Designing a minibinder against a DUF4595 domain-containing protein

The target is a DUF4595 domain-containing protein from Flavobacteriaceae.

Target sequence: MKIVLRLFILTIIMTSCKSDFEKNHKDYKLVKEEGVFVEVFDATNVKLTRYTDNNTIYTKNTSFIYSYEHITKNNSKYYFKEDPSIDDWRHSWKFVSADSIDENTIQEVKIEIKEGLKAMIQYDPDYNQTVAQYSYVTKGELSAFNSISGIIENEKNVWMHPPRDKYFRILELNPFPYIQTPFEVGNTWKWNLEIGDSWADKRWLTWKGGIENKYVYEITDKKKIHTVFGTLECYTIDATATSRLGETKLTSFFNTEYGFIELLYTNIDGSKTKLQLDKVVKK

Starting binder sequence: MTEAERVVDEEAKEILRESPRGDQYARYSAQELVINAARDFGLTLTEAARLVYEALEKNGVKFKR

The two are predicted to dock like this:
């Protein structure tokens, strides 16, 4: 009787361990791609909806609405609007003084989260990006123009491509919003990006040839911040981008429920760009 | 060459100028181009993806595999 009971107990323990292992098995594994952790799925399993399935913050049908301001080295505040007199779509904008805002002045950046594109998987098996639809909203509450970018959110990291159109092209030389686990003060991470010279603009910097931007990030603080969502515990992330062109910076405040609450860029020309999360809309 | 093929080819060259290595960054531009081509030329997303990735490969933009 004792021998049979001992064998039964051992069998139960082995069964439990196997069940726990199978329960934690994922349909993907994380691979580090130039400093960013991305999901890699079995390309033969085309039935998976895999590009937003593990998101907890940037979930499909959620919108994140930001206000912004541009702050010159002399502490003057600006916005921008479209300038149809400029033929090149990428550059067809102009600064608007905060004292001269009109109905056509861009006041908000809205990020609508959408499901990733299944059609891309057969050509790019590592595609697992959350679609971020950017809308640039005027004071008159019209979506003046739109663009598409991406977010990577998984159990290891949250990485976001910033707004990148018109005025916001200035942000391409800055660190991107990016947090990596563990969420602890003192954690550091790096990534790199090669940036072509088509991002040049006479309004802040022109150059020739590609550059290598090297990014270093640190969680420097954990504190409660008063926001329109209440008092939130946020991680402070300080980041620096370095290239042959100079240095840029980003200070981010990140909350595990609302994501990036505030983004404080120091741009390549010494100006600043501030984005503030004002509203989250879930459908 | 159709108008869709011409426009997609021009934008693929711009993606290469923006990100020559075709990394995670280039995926966002490819993603945008697929959506825009489908909308602008009345293509399915499958048809648009084929045009975009053929143009990207032709212009030397590569994604990891």
């Amino acid at each position: 009787m004792k021998i049979v009971l001992r064998l039964f107990i051992l069998t139960i323990i082995m069964t439990s361990c196997k069940s726990d292992f199978e329960k934690n098995h994922k349909d993907y594994k994380l691979v580090k791609e130039e400093g960013v952790f991305v999901e890699v799925f079995d390309a033969t399993n085309v039935k998976l909806t895999r590009y937003t399935d593990n998101n907890t913050i940037y979930t499909k049908n959620t919108s994140f609405i930001y206000s912004y301001e541009h702050i010159t080295k002399n502490n003057s505040k600006y916005y921008f609007k479209e300038d149809p007199s400029i033929d090149d779509w990428r550059h067809s904008w102009k600064f608007v003084s905060a004292d001269s805002i009109d109905e056509n002045t861009i006041q908000e950046v809205k990020i609508e989260i959408k499901e990733g594109l299944k059609a891309m998987i057969q050509y790019d098996p590592d595609y697992n990006q959350t679609v971020a639809q950017y809308s640039y909203v005027t004071k008159g509450e019209l979506s003046a123009f739109n663009s598409i970018s991406g977010i990577i959110e998984n159990e290891k990291n949250v990485w976001m491509h910033p707004p990148r159109d018109k005025y916001f092209r200035i942000l391409e030389l800055n660190p991107f919003p990016y947090i990596q686990t563990p969420f602890e003060v003192g954690n550091t991470w790096k990534w790199n990006l090669e940036i072509g010279d088509s991002w040049a603009d006479k309004r802040w910097l022109t150059w020739k040839g590609g550059i290598e931007n090297k990014y270093v990030y640190e969680i420097t603080d954990k504190k409660k911040i008063h926001t329109v969502f209440g008092t939130l515990e946020c991680y402070t992330i300080d980041a620096t981008a370095t290239s042959r062109l100079g240095e840029t910076k980003l200070t981010s405040f990140f909350n595990t429920e609302y994501g990036f609450i505030e983004l404080l860029y120091t741009n390549i020309d010494g100006s600043k760009t501030k984005l503030q999360l004002d509203k989250v809309v879930k459908k | 060459m159709t108008e869709a093929e011409r426009v997609v080819d021009e934008e693929a060259k711009e993606i290469l100028r923006e990100s020559p290595r075709g990394d995670q960054y280039a995926r966002y531009s490819a993603q945008e181009l697929v959506i825009n081509a489908a909308r602008d030329f009345g293509l399915t997303l499958t048809e648009a993806a084929r045009l975009v990735y053929e143009a990207l490969e032709k212009n030397g933009v590569k994604f990891k595999r």

All structures and binding outcomes here are computed predictions, not measurements.

Q: True or false: E14D/E18W would raise the starting binder's predicted affinity?

A: False; predicted affinity falls. In helix 1, binder Glu18 makes a backbone hydrogen bond with target Gly196 and rests against target Trp199; tryptophan keeps neither contact. Binder Asp14 trades a hydrogen bond to target Ser198 for a salt bridge with target Arg90. Either change could be responsible.

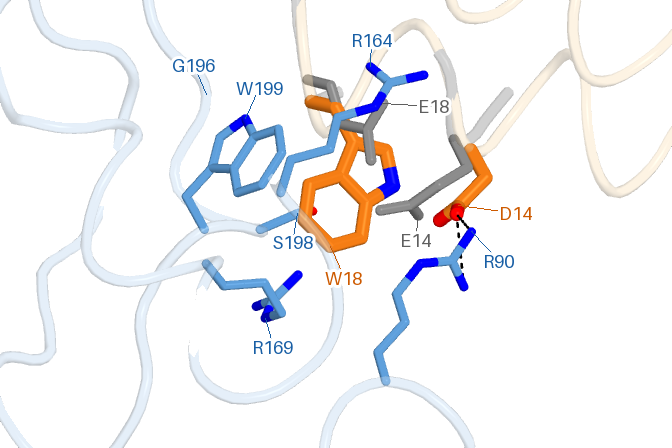
E14D/E18W, with old side chains gray, new ones orange and target residues blue, including Arg90, Gly196, Ser198 and Trp199. Only one of the repeated predictions is pictured each time, with dashes for its possible hydrogen bonds; the text follows the consensus of the predictions, so the two can differ.

Q: If E18V/V34F were built, would it beat the starting design?

A: Probably not; it is predicted to fall short. Binder Val34, in helix 2, originally sits against target Leu117 and Met120. Phenylalanine might crowd that patch, but this design cannot be placed reliably, so the cause stays open.

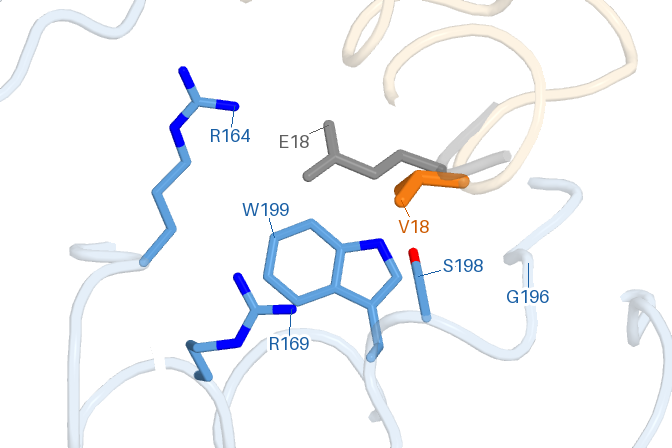
E18V laid onto the earlier design's pose, near target Gly196, Ser198 and Trp199.

Q: How does E32F/F63Y compare with the starting design?

A: It is predicted to do far worse. Binder Glu32, in helix 2, pairs with target Arg164 and bonds to the backbone of target Ile148, while binder Phe63 only grazes the target. A phenylalanine side chain can make neither polar contact, though the new pose is too uncertain to interpret.

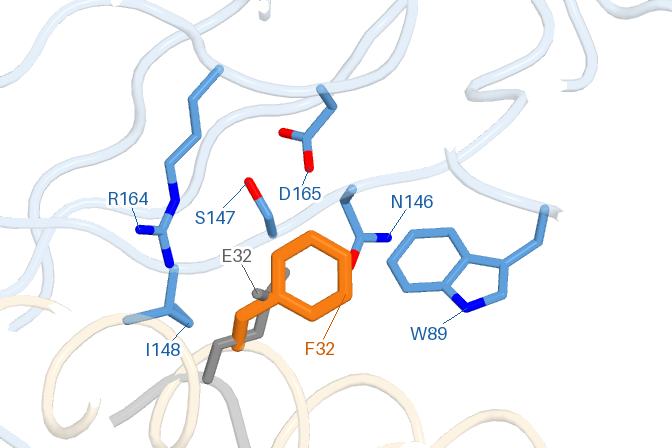
E32F near target Ile148, Arg164 and Asp165.

Q: Could G22W/Y25S cost the binder some grip?

A: No, the modelled grip tightens, and both changes carry forward. Binder loop residue Trp22 hydrogen-bonds to target Asp124, where glycine had no lasting contact. In helix 2, binder Ser25 gives up tyrosine's broad packing but bonds to target His161 and Glu172. A small hydroxyl may suit this polar pair, though neither change is tested alone.

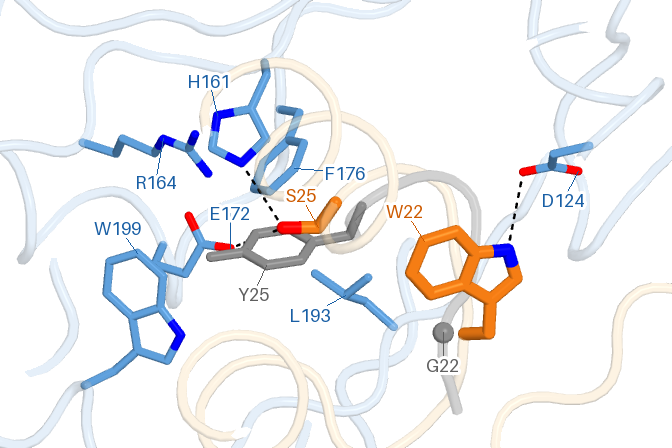
G22W/Y25S near target Asp124, His161 and Glu172.

Q: What is the predicted effect of R17Y/W22K on binding?

A: Negative, and strongly so against the best design so far. Binder Tyr17, in helix 1, gains contact with target Ser198, but binder Lys22 loses the bond to target Asp124, and binder Arg21 loses its salt bridge with target Glu212. Removing the tryptophan may unsettle the loop.

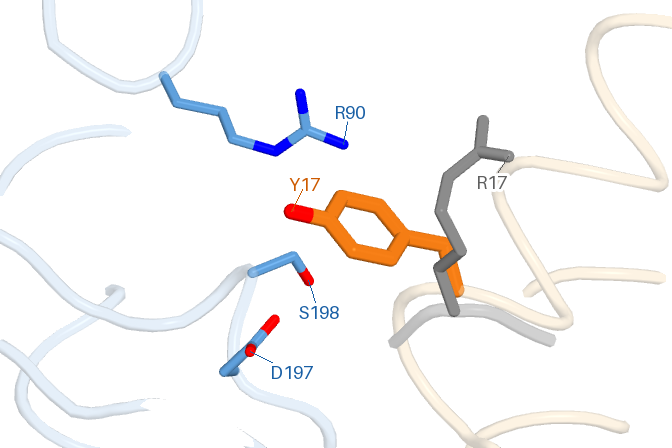
R17Y near target Arg90, Asp197 and Ser198.

Q: True or false: Q24T/T46Y would boost predicted affinity?

A: False; it is predicted to stay level, so neither change is kept. Binder Thr24, in helix 2, still bonds to target Glu33 but no longer to Gln129. Binder Tyr46, in helix 3, meets target Ala119. Binder Trp22 loses its bond to target Asp124, suggesting that this bond alone is not decisive.

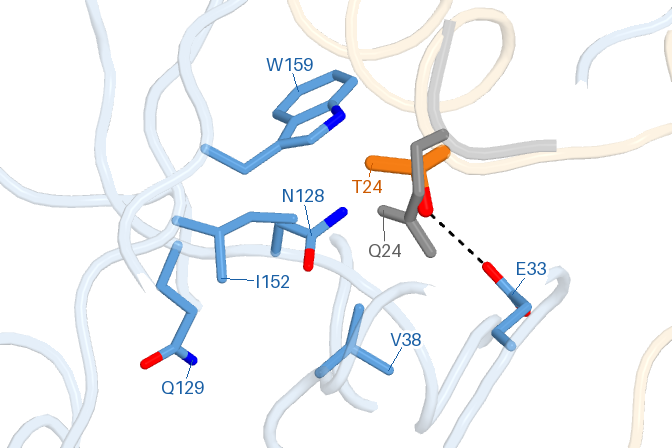
Q24T near target Glu33, Gln129 and Trp159.

Q: If R17Q/E32A were built, would it beat the best design so far?

A: Probably not; they are predicted to be even, and the changes are dropped. Binder position 17 remains marginal. Binder Ala32 loses glutamate's polar contacts but still touches target Ile148. The salt bridge with target Arg164 thus looks dispensable, and phenylalanine's bulk may have been the earlier problem.

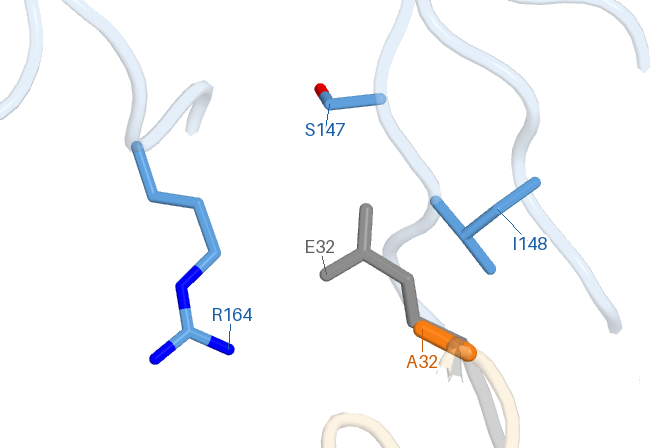
E32A near target Ser147, Ile148 and Arg164.

Q: How does S19H/Y28Q compare with the best design so far?

A: It is predicted to do better, and both changes stay. In helix 2, binder Gln28 preserves tyrosine's packing and adds hydrogen bonds to target Gln129, Ser149 and His161, which suggests a site suited to polar side chains. Binder loop residue His19 only brushes target Arg164, but its share cannot be separated.

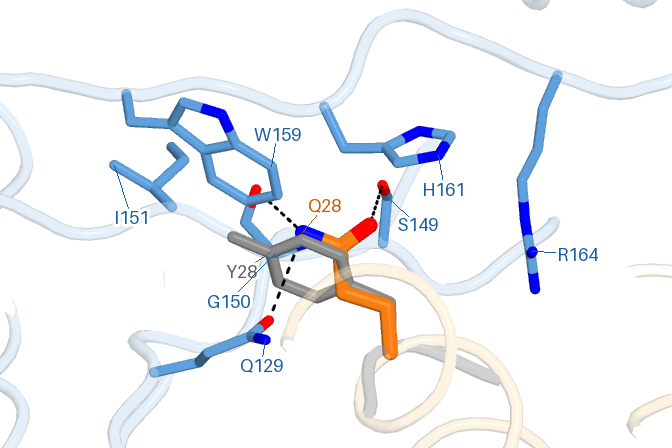
Y28Q near target Gln129, Ser149, Trp159 and His161.

Q: Could P20Q/A49L cost the binder some grip?

A: Yes, the predicted grip loosens greatly. Beforehand, binder Pro20 lies along target Glu194, Ile195 and Gly196, and binder Ala49, in helix 3, fits against target Ala119 and Tyr123. A floppier loop or a crowded helix is plausible, but no dependable structure emerges to confirm either.

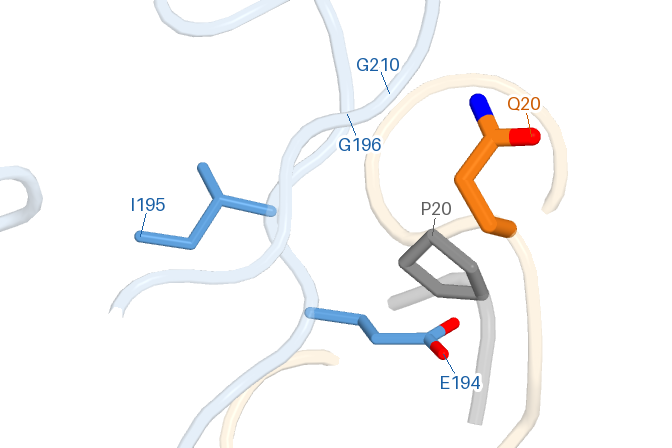
P20Q near target Glu194, Ile195 and Gly196.

Q: What is the predicted effect of R17W/V34P?

A: Negative, by a wide margin. Binder Trp17 gains a bond to target Asp197, but binder Pro34 largely loses valine's contact with target Leu117 and Met120. Proline also lacks the backbone hydrogen a helix uses, so it may distort helix 2.

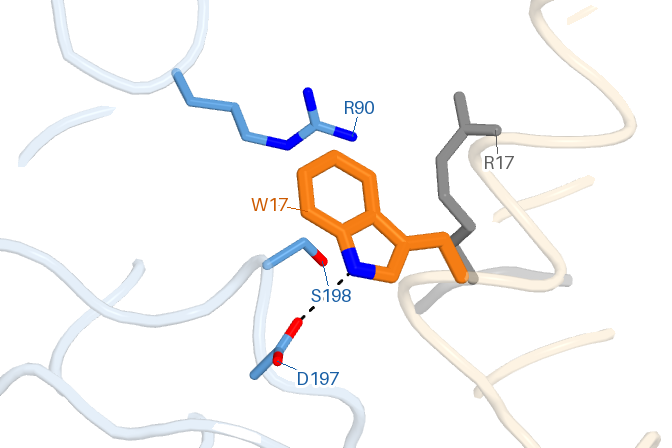
R17W near target Arg90, Asp197 and Ser198.

Q: True or false: Q28S/Y53F would raise predicted affinity?

A: True; predicted affinity rises, and both changes carry forward. Binder Ser28 keeps the bond to target Gln129, which binder Gln31 now bonds to as well. In helix 3, binder Phe53 still lies against target Met120, Tyr123 and Asp124, without tyrosine's hydrogen bond. Both changed residues lose contacts, so the gain is not readily explained.

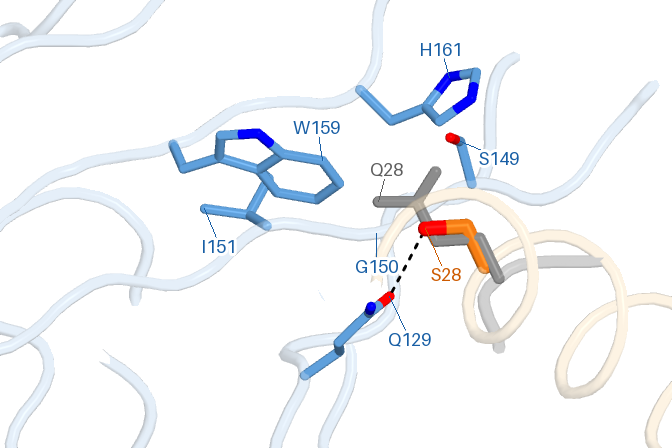
Q28S near target Gln129, Ser149 and His161.

Q: If Q31W/K64W were built, would it beat the best design so far?

A: Probably not; it is predicted to fall far short. Binder Gln31, in helix 2, bonds to target Tyr127, Gln129 and the Ser149 backbone; tryptophan exchanges these for a bond to target Asp124. Binder loop position 64 loses its salt bridge with target Asp126. Aromatic bulk seems a poor substitute for these polar contacts.

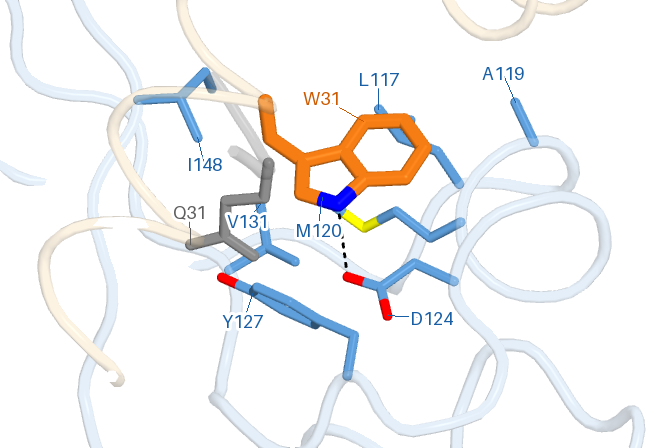
Q31W near target Met120, Asp124 and Tyr127.

Q: How does E18M/L45E compare with the best design so far?

A: It is predicted to match it and is not kept. Binder Met18 loses salt bridges with target Arg90 and Arg169 but retains backbone bonds to target Gly196 and Trp199. Those may matter more than charge, although binder Glu45, in helix 3, could compensate by bonding to the backbone of target Lys118 and Ala119.

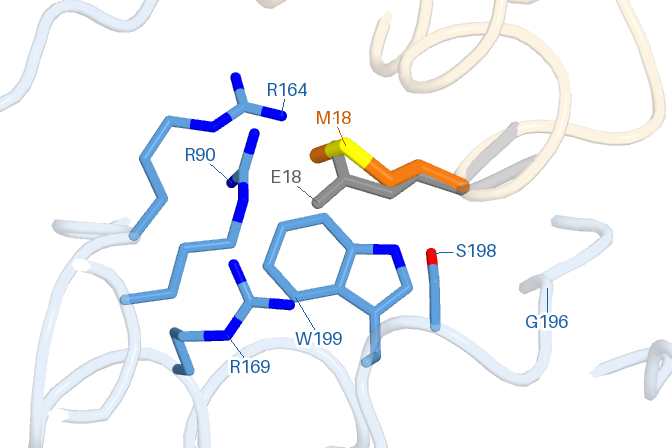
E18M near target Arg90, Arg169, Gly196 and Trp199.

Q: Could R17W/R27K cost the binder some grip?

A: No, the modelled grip stays as before, and neither change is adopted. Binder Lys27, in helix 2, keeps salt bridges with target Glu33 and Asp124 while losing the one with Asp126. Binder Trp17 again bonds to target Asp197. Its tolerance here points to proline as the likely trouble in R17W/V34P.

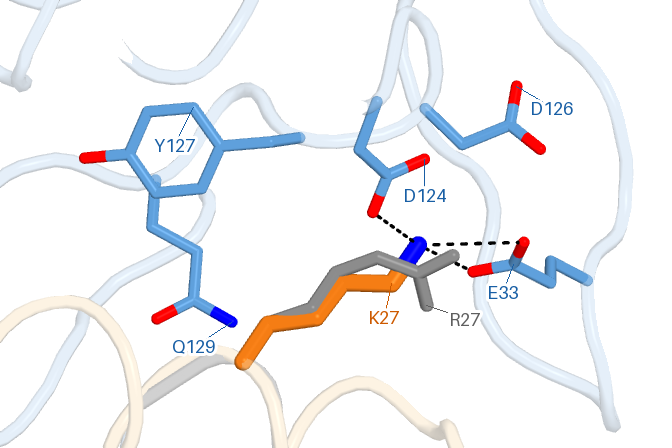
R27K near target Glu33, Asp124 and Asp126.

Q: What is the predicted effect of E14F/R27M?

A: Neutral, so the best design so far stands. Binder Met27 forfeits arginine's salt bridges but lies against target Asp124, Tyr127 and Gln129. Binder Phe14 replaces a hydrogen bond with packing against target Arg90 and Ser198. The new packing may offset the polar losses.

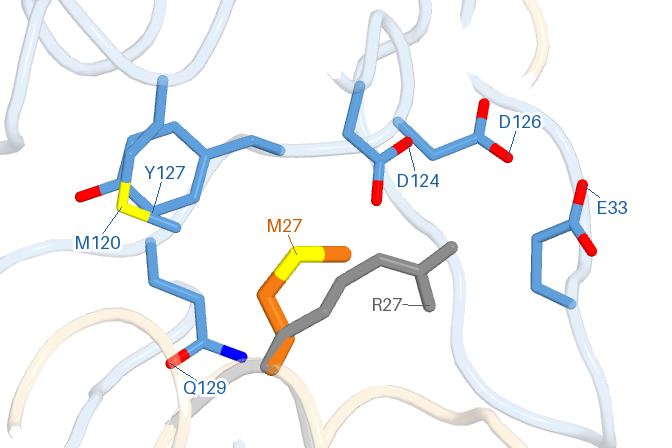
R27M near target Asp124, Tyr127 and Gln129.

Q: True or false: Q24H/R27K would boost predicted affinity?

A: False; predicted affinity stays level, and the changes are dropped. Like glutamine, binder His24 contacts target Glu33, Ile152 and Trp159. Binder Lys27 keeps only the salt bridge with target Asp124, while binder His19 gains a bond to target Glu172, perhaps balancing the losses.

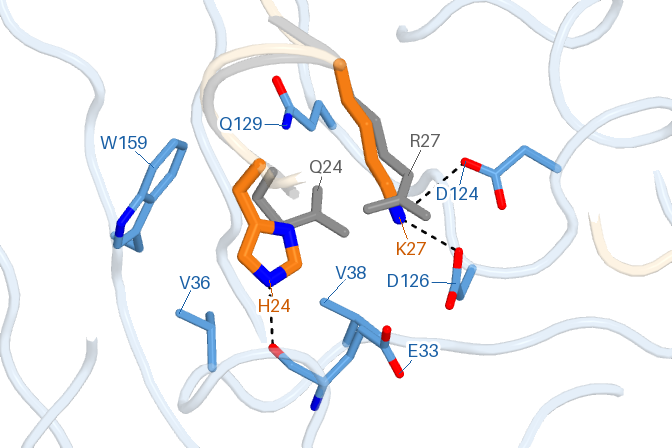
Q24H/R27K near target Glu33, Asp124, Gln129 and Trp159.

Q: If E18D/V34I were built, would it beat the best design so far?

A: Probably not; a tie is predicted, so neither change stays. Binder Asp18 retains the backbone bonds to target Gly196 and Trp199 and the salt bridge with target Arg90. Binder Ile34 covers target Leu117 and Met120 as valine does. Both changes appear to preserve the chemistry that matters.

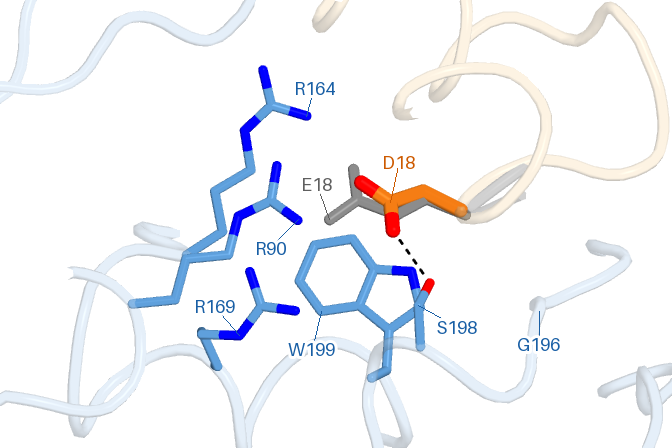
E18D near target Arg90, Gly196, Ser198 and Trp199.

The best design overall carries S19H/G22W/Y25S/Y28S/Y53F. It has a confidently modelled interface and is predicted to bind far better than the start.

Final sequence: MTEAERVVDEEAKEILREHPRWDQSARSSAQELVINAARDFGLTLTEAARLVFEALEKNGVKFKR

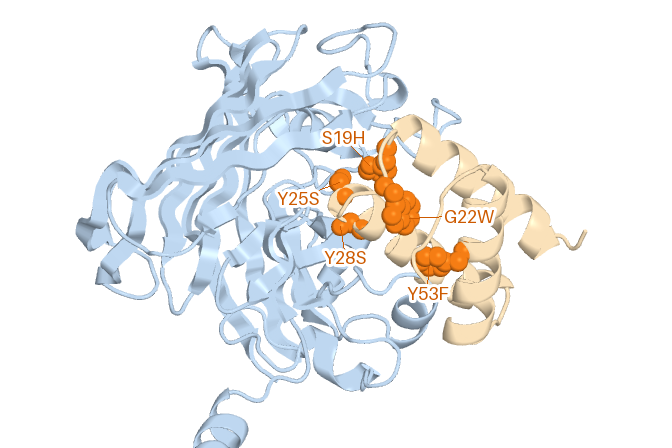
The final complex, with the target pale blue, the binder pale orange and side chains that differ from the start as orange spheres.

The predictions favor an interface carried by binder helix 2, with small polar residues at 25 and 28 facing target His161, Glu172 and Gln129, and glutamine at 31. Binder Val34 (or isoleucine), Ile35, Ala49 and Phe53 cover the target's hydrophobic patch around Leu117, Met120 and Tyr123. The favored binder loop has His19, Pro20 and Trp22, preceded by a residue at 18 that keeps its backbone bond to target Gly196, as glutamate, aspartate and methionine do. Binder positions 24 and 27 accept some variety, and individual salt bridges often appear expendable.

Because changes come in pairs, the cautions are inferences. The predictions disfavor large aromatics at binder positions 31, 32 and 34, proline at 34, tryptophan or valine at 18, and designs that replace Pro20, Trp22 or Ala49.